Scientist: The target is YhcF, a DNA-binding transcriptional regulator of the GntR family, and the binder is a nanobody.

Target sequence: MGDDFHPAQPIYLQLVDRICREIVRGDRKPGDRLPSVRDMAVQAGVNPNTVQRVYTELERMQVVLTRRGQGTFVTEDAERLRALREDLMHERIEAFVRDMAEMGFTGDEIVRGVQAFVEGGTRE

Starting nanobody: QVQLVESGGALVQPGGSLRLSCAASGFGVSRGNMRWYRQAPGKEREWVAGIYSGGGITSYEDSVKGRFTISRDDARNTVYLQMNSLKPEDTAVYYCAKAPGFLWDEDNAYWGQGTQVTVSS

In silico complex, binder last:
């Protein structure tokens, strides 16, 4: 019932990231209501204060909106959602490229390797 | 290599205006998750405003909405905070901050040294 969280990273950051990923992949749609603070705390196996911090952060990022007396909702701002998707992609690419560069791969080698993988998935 | 340098803090009268600047180096401000925080004496640092990648989406703490405007100038690699209708409760050291990624990981965020804003008669 509760989810596994990485012990070396703050739980609230992991939950923010998880909700952002759910939104980007479409499991949570624009305008969807998020669970209440209490319900999310139960679902994620965390302290309600942690969920409140998570929802506050998502609101600061303009990924969600709070409607007084109605709850917290995924934004309907299409430009914001597109930007969120791009932010997630760019962060993963940056980490990957940094890792490869530390192993000594050149930019050209990295680009060619990724391109070959995406286009064919060939191991040849 | 990321550096943030705030400037523009001053003593102003209530109702006055002030523009803070945050000169950035080591990254492009158009790609950063940039925020202003403030800290009054004896209080915890509090979030004031944020500007995000993807078209310059902005957000504000309720008490400053309509009075403060965050913006950025990509050519000067600088983030601004325009503060209008200043009140004594706006007195604080103002900090420019950059998230290490798109998430606000405060333990790994980059902070400037701060600039003092004092609103007093």
């Amino acid at each position: 019932m509760g989810d596994d969280f990485h012990p070396a990273q703050p739980i609230y950051l992991q939950l923010v990231d998880r909700i952002c990923r759910e939104i980007v992949r479409g499991d949570r749609k624009p305008g969807d209501r998020l669970p209440s603070v209490r319900d999310m705390a139960v679902q994620a196996g965390v302290n309600p204060n942690t969920v409140q911090r998570v929802y506050t952060e998502l609101e600061r990022m303009q990924v969600v909106l709070t409607r007084r007396g109605q709850g917290t909702f995924v934004t309907e701002d299409a430009e914001r959602l597109r930007a969120l998707r791009e932010d997630l992609m760019h962060e993963r690419i940056e980490a990957f490229v940094r890792d490869m560069a530390e192993m000594g791969f050149t930019g050209d080698e990295i680009v060619r390797g990724v391109q070959a993988f995406v286009e064919g998935g060939t191991r040849e | 290599q990321v550096q943030l340098v705030e400037s523009g803090g001053a003593l102003v009268q209530p109702g006055g205006s002030l523009r803070l600047s945050c000169a950035a180096s080591g990254f492009g401000v158009s790609r950063g998750n940039m925020r202003w925080y403030r800290q009054a004496p004896g209080k915890e640092r509090e979030w004031v405003a944020g500007i995000y990648s993807g078209g310059g989406i902005t957000s504000y703490e309720d008490s400053v909405k309509g009075r403060f405007t965050i913006s950025r100038d990509d050519a000067r690699n600088t983030v601004y905070l325009q503060m209008n209708s200043l009140k004594p409760e706006d007195t604080a050291v103002y900090y420019c901050a950059k998230a290490p990624g798109f998430l606000w990981d405060e333990d790994n965020a980059y902070w400037g040294q701060g600039t003092q804003v004092t609103v007093s008669s």

What is the site like?

Colleague: It is mostly helical, with hydrophobic L13, V16, M61 and L88 among charged residues such as R53, E57, R60, D87 and E91. Numbering runs sequentially along each chain, not by an antibody scheme. All structures and changes in binding here are predictions, not measurements.

Scientist: What does Y52I+F102H do to the starting nanobody?

Colleague: In CDR2, Y52 lies against target R60 and M61, hydrogen-bonding to the R60 backbone. In CDR3, F102 contacts target C20, M61, L84, D87, L88 and E91. The variant is computed to be strongly unfavorable. No reliable pose emerges, but isoleucine lacks the hydroxyl, and histidine may be too polar for that partly hydrophobic patch.

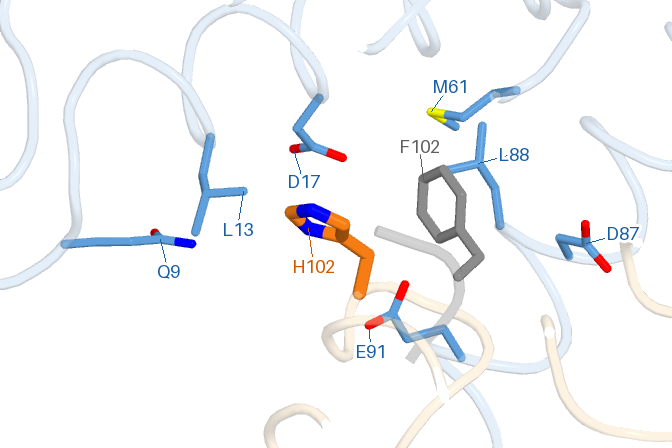
F102H overlaid on the earlier pose, with the old side chain gray, the new one orange, and target residues including M61 and L88 blue. These views use one predicted model apiece and draw its polar contacts as dashes; a bond that most other predictions lack is treated as absent in the text.

Scientist: And G54Y+L103W?

Colleague: G54 in CDR2 grazes target E79 and A83, while L103 in CDR3 rests on target V16 and D17. This pair is computed to be highly unfavorable. The nanobody cannot be placed with confidence, perhaps because one or both rings lack room.

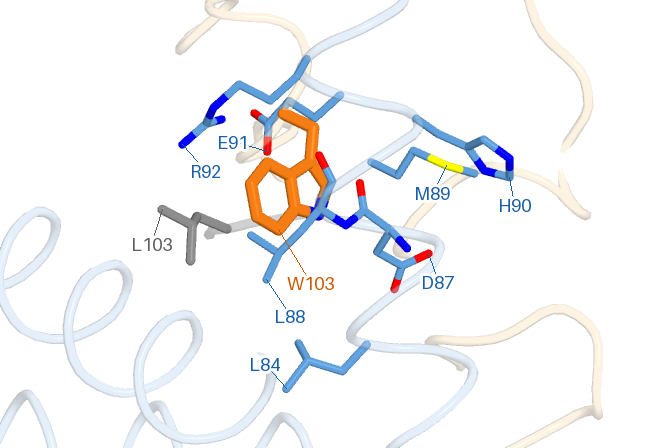
L103W on the earlier pose, with target D87, L88 and E91.

Scientist: What about Y52D+G101L?

Colleague: Y52 contacts target R60 and M61, and G101 in CDR3 only brushes target E91. The result is computed to be very unfavorable, with no dependable pose. Aspartate probably cannot replace the ring's packing.

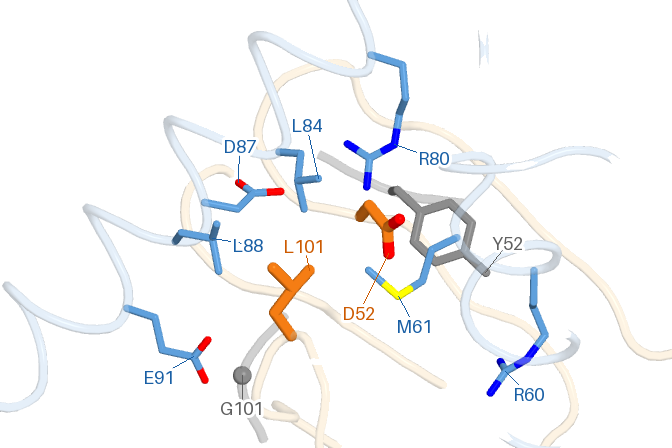
G101L and Y52D with target R60, M61 and E91.

Scientist: And with lysine, as Y52D+G101K?

Colleague: The same contacts are at stake, and this too is computed to be strongly unfavorable. Placement is uncertain. Lysine could in principle pair with target E91, but both variants carry Y52D, so position 101 cannot be judged separately.

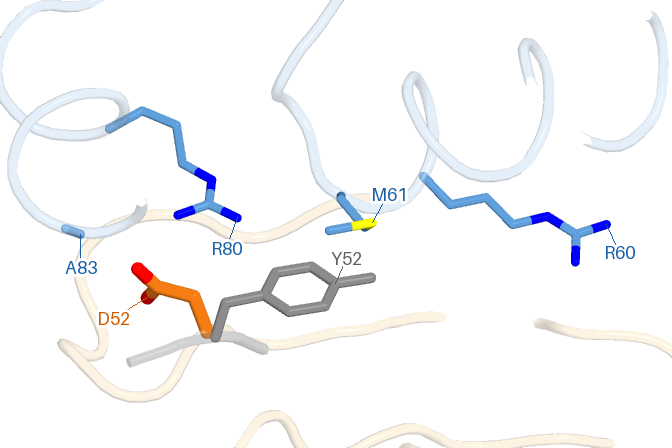
Y52D on the earlier pose, with target R60 and M61.

Scientist: How does G101R+L103R fare?

Colleague: G101 sits beside target E91, and L103 covers target V16 and D17. The two arginines are computed to be markedly unfavorable. There is no trustworthy pose, though a charge would plausibly suit the valine poorly.

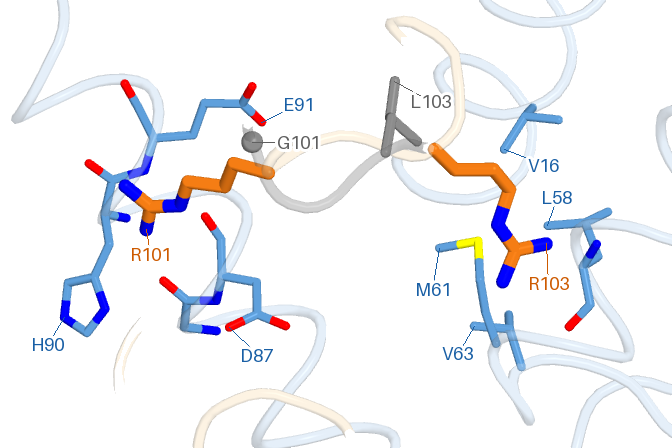
L103R and G101R on the earlier pose, with target V16, M61 and E91.

Scientist: What of L103F+E106Q?

Colleague: Besides that leucine, this changes E106 in CDR3, which forms a salt bridge with target R53. It is computed to be unfavorable by a wide margin. The pose is unresolved, and the lost charge or the bulkier ring could be responsible.

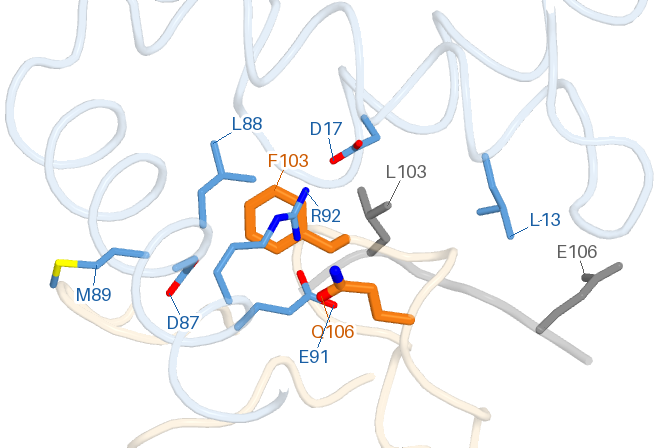
L103F and E106Q on the earlier pose, with target L13, D17 and E91.

Scientist: And G55Y alone?

Colleague: G55 in CDR2 hardly reaches target E79. Tyrosine there is computed to be strongly unfavorable. With no convincing pose, contacts offer no explanation, although the loop may not accommodate a rigid ring.

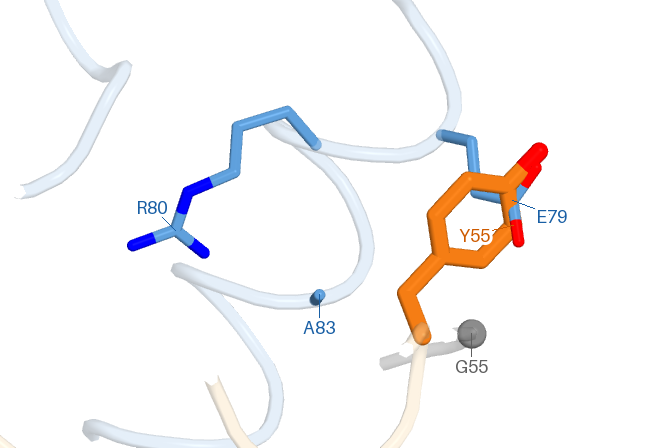
G55Y on the earlier pose, with target E79, R80 and A83.

Scientist: What happens with Y52H+W104L?

Colleague: Y52 bonds to the backbone of target R60, and W104 in CDR3 has a backbone hydrogen bond to target Y12. Together the mutations are computed to be highly unfavorable. No clear pose results, possibly because smaller side chains leave the interface underfilled.

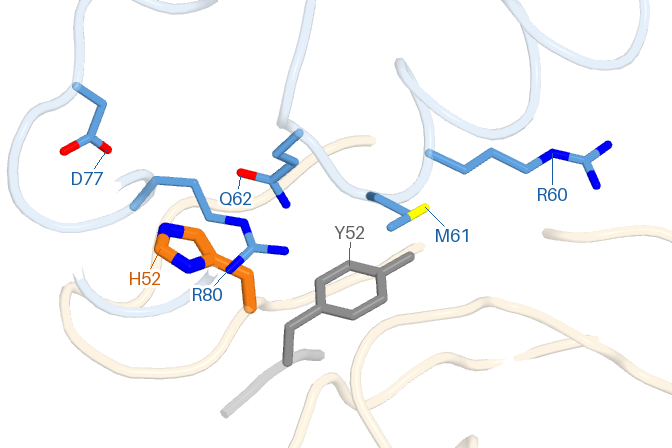
Y52H with target R60, M61 and Q62.

Scientist: And F102L alone?

Colleague: F102 occupies the patch around target M61, L84 and L88. Leucine is computed to be favorable, making this the running best. L102 sits against target D87 and L88 with a backbone hydrogen bond to E91, and binder L103 now reaches target M61. A smaller hydrophobic residue may let the loop settle better, despite touching less itself.

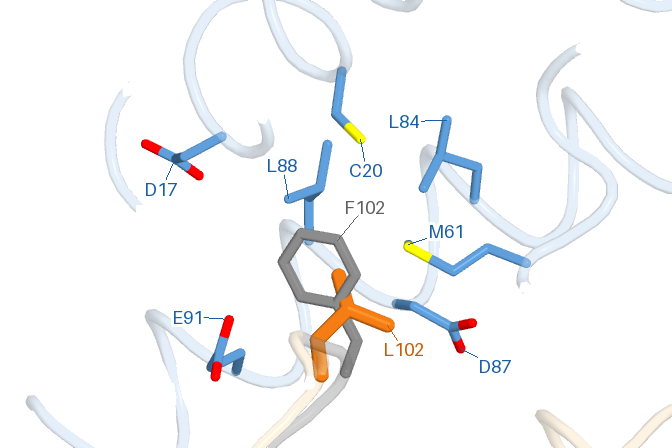
F102L with target M61, D87, L88 and E91.

Scientist: On that background, what does R35H+T58S do?

Colleague: R35 in CDR1 forms a salt bridge with target E57, close to the like-charged R60, and T58 in CDR2 skims target Q62. The variant is computed to be very unfavorable. S58 gains a backbone hydrogen bond to Q62, but H35 has no stable contact. Binder R31 also loses its hydrogen bond to target H90, and binder S59 its packing against Q62. The salt bridge probably outweighs the nearby repulsion.

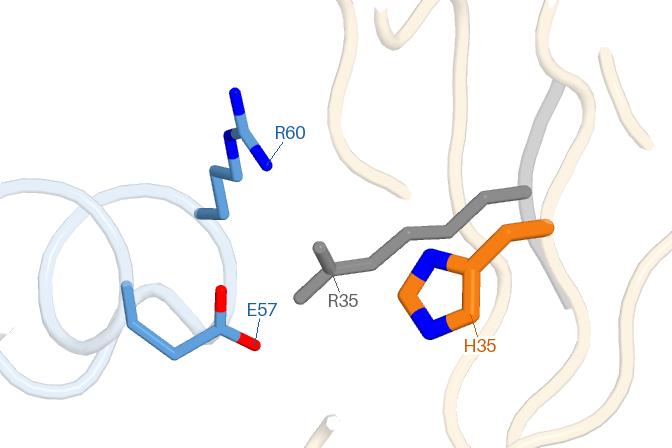
R35H with target E57 and R60.

Scientist: What about S59Y+E106R?

Colleague: S59 in CDR2 bonds to the backbone of target R60 and touches Q62, while E106 pairs with target R53. This is computed to be strongly unfavorable, without a reliable pose. Arginine could repel R53, and tyrosine could crowd the serine's place.

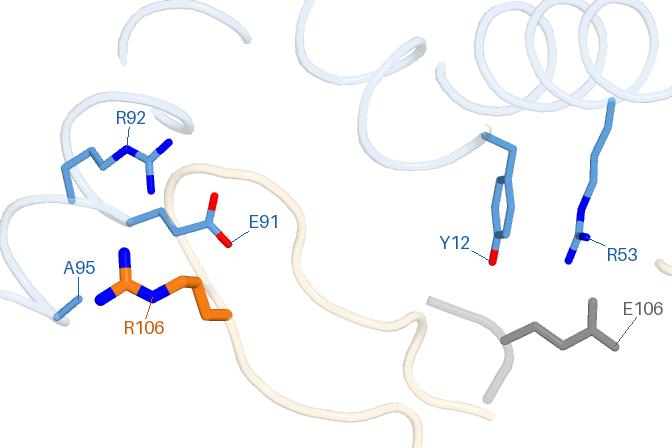
E106R on the earlier pose, with target Y12 and R53.

Scientist: And W104R+E106Q?

Colleague: W104 has its backbone bond to target Y12 and leans on target E57, and E106 supplies the bridge to target R53. Replacing both is computed to be markedly unfavorable. The complex is poorly defined, perhaps through lost aromatic packing, lost charge pairing, or both.

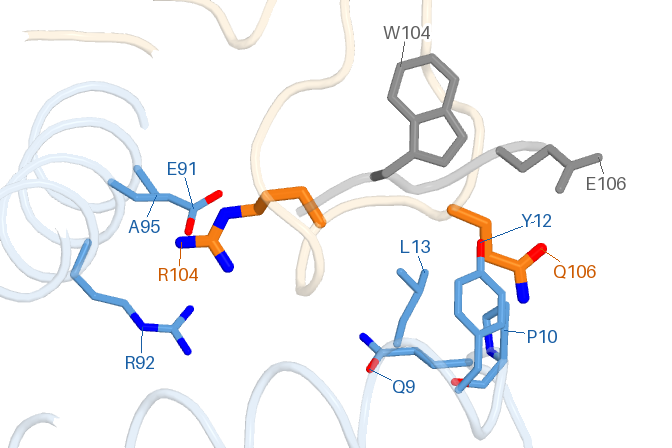
E106Q and W104R on the earlier pose, with target Y12 and L13.

Scientist: How does R31S+L102F compare?

Colleague: R31 in CDR1 lies against target H90 and hydrogen-bonds to it, while L102 contacts target D87, L88 and E91. The combination is computed to be highly unfavorable. S31 makes no lasting contact. F102 regains its original contacts, but the backbone bond to E91 disappears and binder L103 leaves target M61. That fits the earlier preference for leucine, though R31S may contribute.

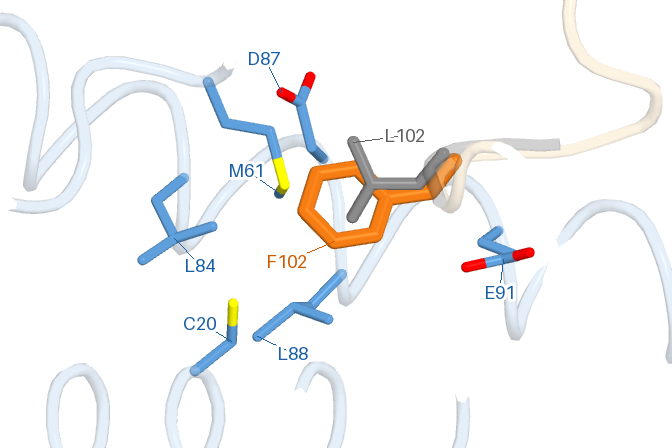
L102F with target C20, M61, L84 and L88.

Scientist: What of S53G+G55K?

Colleague: In CDR2, S53 hydrogen-bonds to target D87, and G55 now has no consistent partner. The pair is computed to be favorable and joins F102L in the running best. K55 rests on target A83. G53 only grazes D87, which gains a salt bridge from binder R31 and a backbone hydrogen bond from binder G54, while binder Y52 lets go of target R60. Glycine may let the loop readjust, and lysine may suit this acidic helix, but neither effect is isolated.

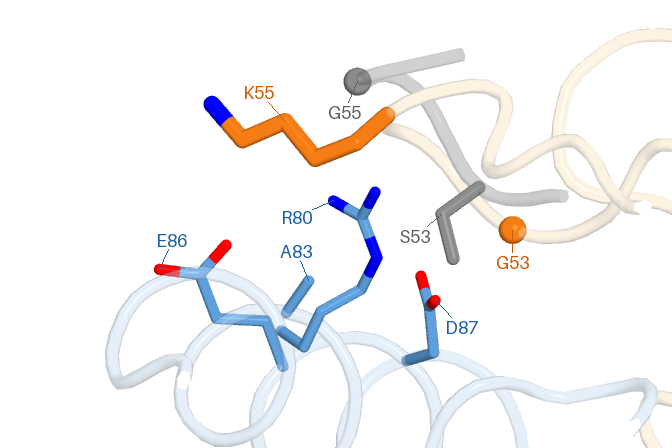
S53G and G55K with target A83, E86 and D87.

Scientist: From there, what does D105M do?

Colleague: D105 in CDR3 lies against target L13. Methionine is computed to be strongly unfavorable. The nanobody shifts, leaving M105 just brushing target Q9. Binder P100 and L103 pick up target L13 and R92 respectively, but binder R31 loses its bonds to target D87 and H90, and binder Y52 its bond to the target M61 backbone. Aspartate may help shape the loop, so a hydrophobic neighbor need not call for a hydrophobic partner.

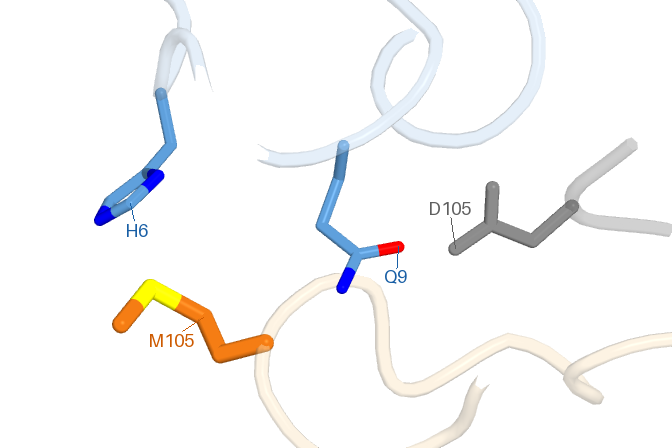
D105M with target H6 and Q9, the old binder overlaid on the new pose.

Scientist: And R31S+D105P?

Colleague: R31 engages target D87 and H90, and D105 touches target L13. This variant is computed to be very unfavorable and has no credible pose. Serine cannot keep the salt bridge, and proline may distort CDR3.

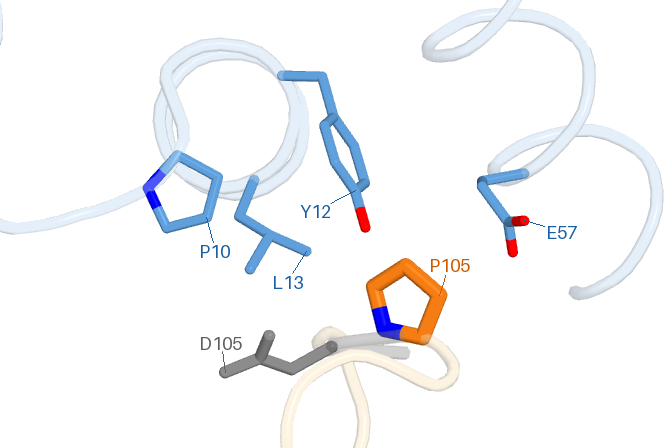
D105P with target P10, Y12 and L13.

Scientist: What about D105I+E106L?

Colleague: D105 meets target L13, while E106 has a salt bridge to target R53 and a backbone hydrogen bond to target Y12. The change is computed to be highly unfavorable. In a shifted pose, I105 scarcely reaches target Q9 and L106 has no stable partner. New packing appears, including binder L102 on target M61, but binder R31 and Y52 lose hydrogen bonds. The acidic pair probably helps keep the interface aligned.

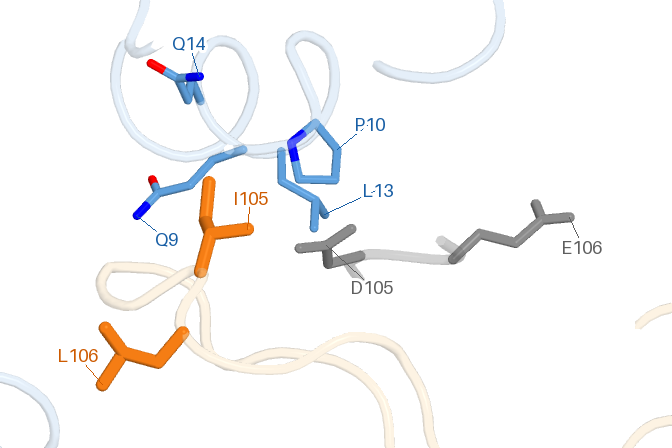
D105I and E106L with target Q9 and L13, the old binder overlaid on the new pose.

Scientist: Which design is best overall?

Colleague: The one carrying S53G+G55K+F102L. It is computed to be far more favorable than the start, and its interface is predicted with confidence.

Its sequence: QVQLVESGGALVQPGGSLRLSCAASGFGVSRGNMRWYRQAPGKEREWVAGIYGGKGITSYEDSVKGRFTISRDDARNTVYLQMNSLKPEDTAVYYCAKAPGLLWDEDNAYWGQGTQVTVSS

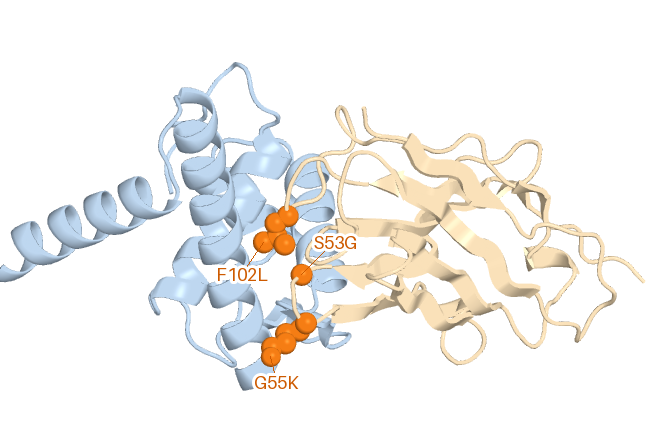
The whole final complex, with the target pale blue, the binder pale orange, and side chains that differ from the start as orange spheres.

Scientist: So what does this target want from a binder?

Colleague: The predictions favor moderately sized hydrophobic residues in CDR3, with L102 against target D87 and L88, and L103 across target L13, V16, D17 and M61. Around them they favor complementary charges, pairing binder R31, R35 and E106 with target D87, E57 and R53 respectively. Binder Y52 and W104 supply aromatic packing on target M61 and E57, and aspartate is preferred at binder position 105. In CDR2, G53 and K55 are favored together beside the target helix carrying A83 and D87.

They disfavor tyrosine at binder position 55 and methionine at 105. Removing the salt bridges, replacing Y52 or W104, and putting rings or arginine at 103 also look best avoided, though that evidence comes only from paired mutations.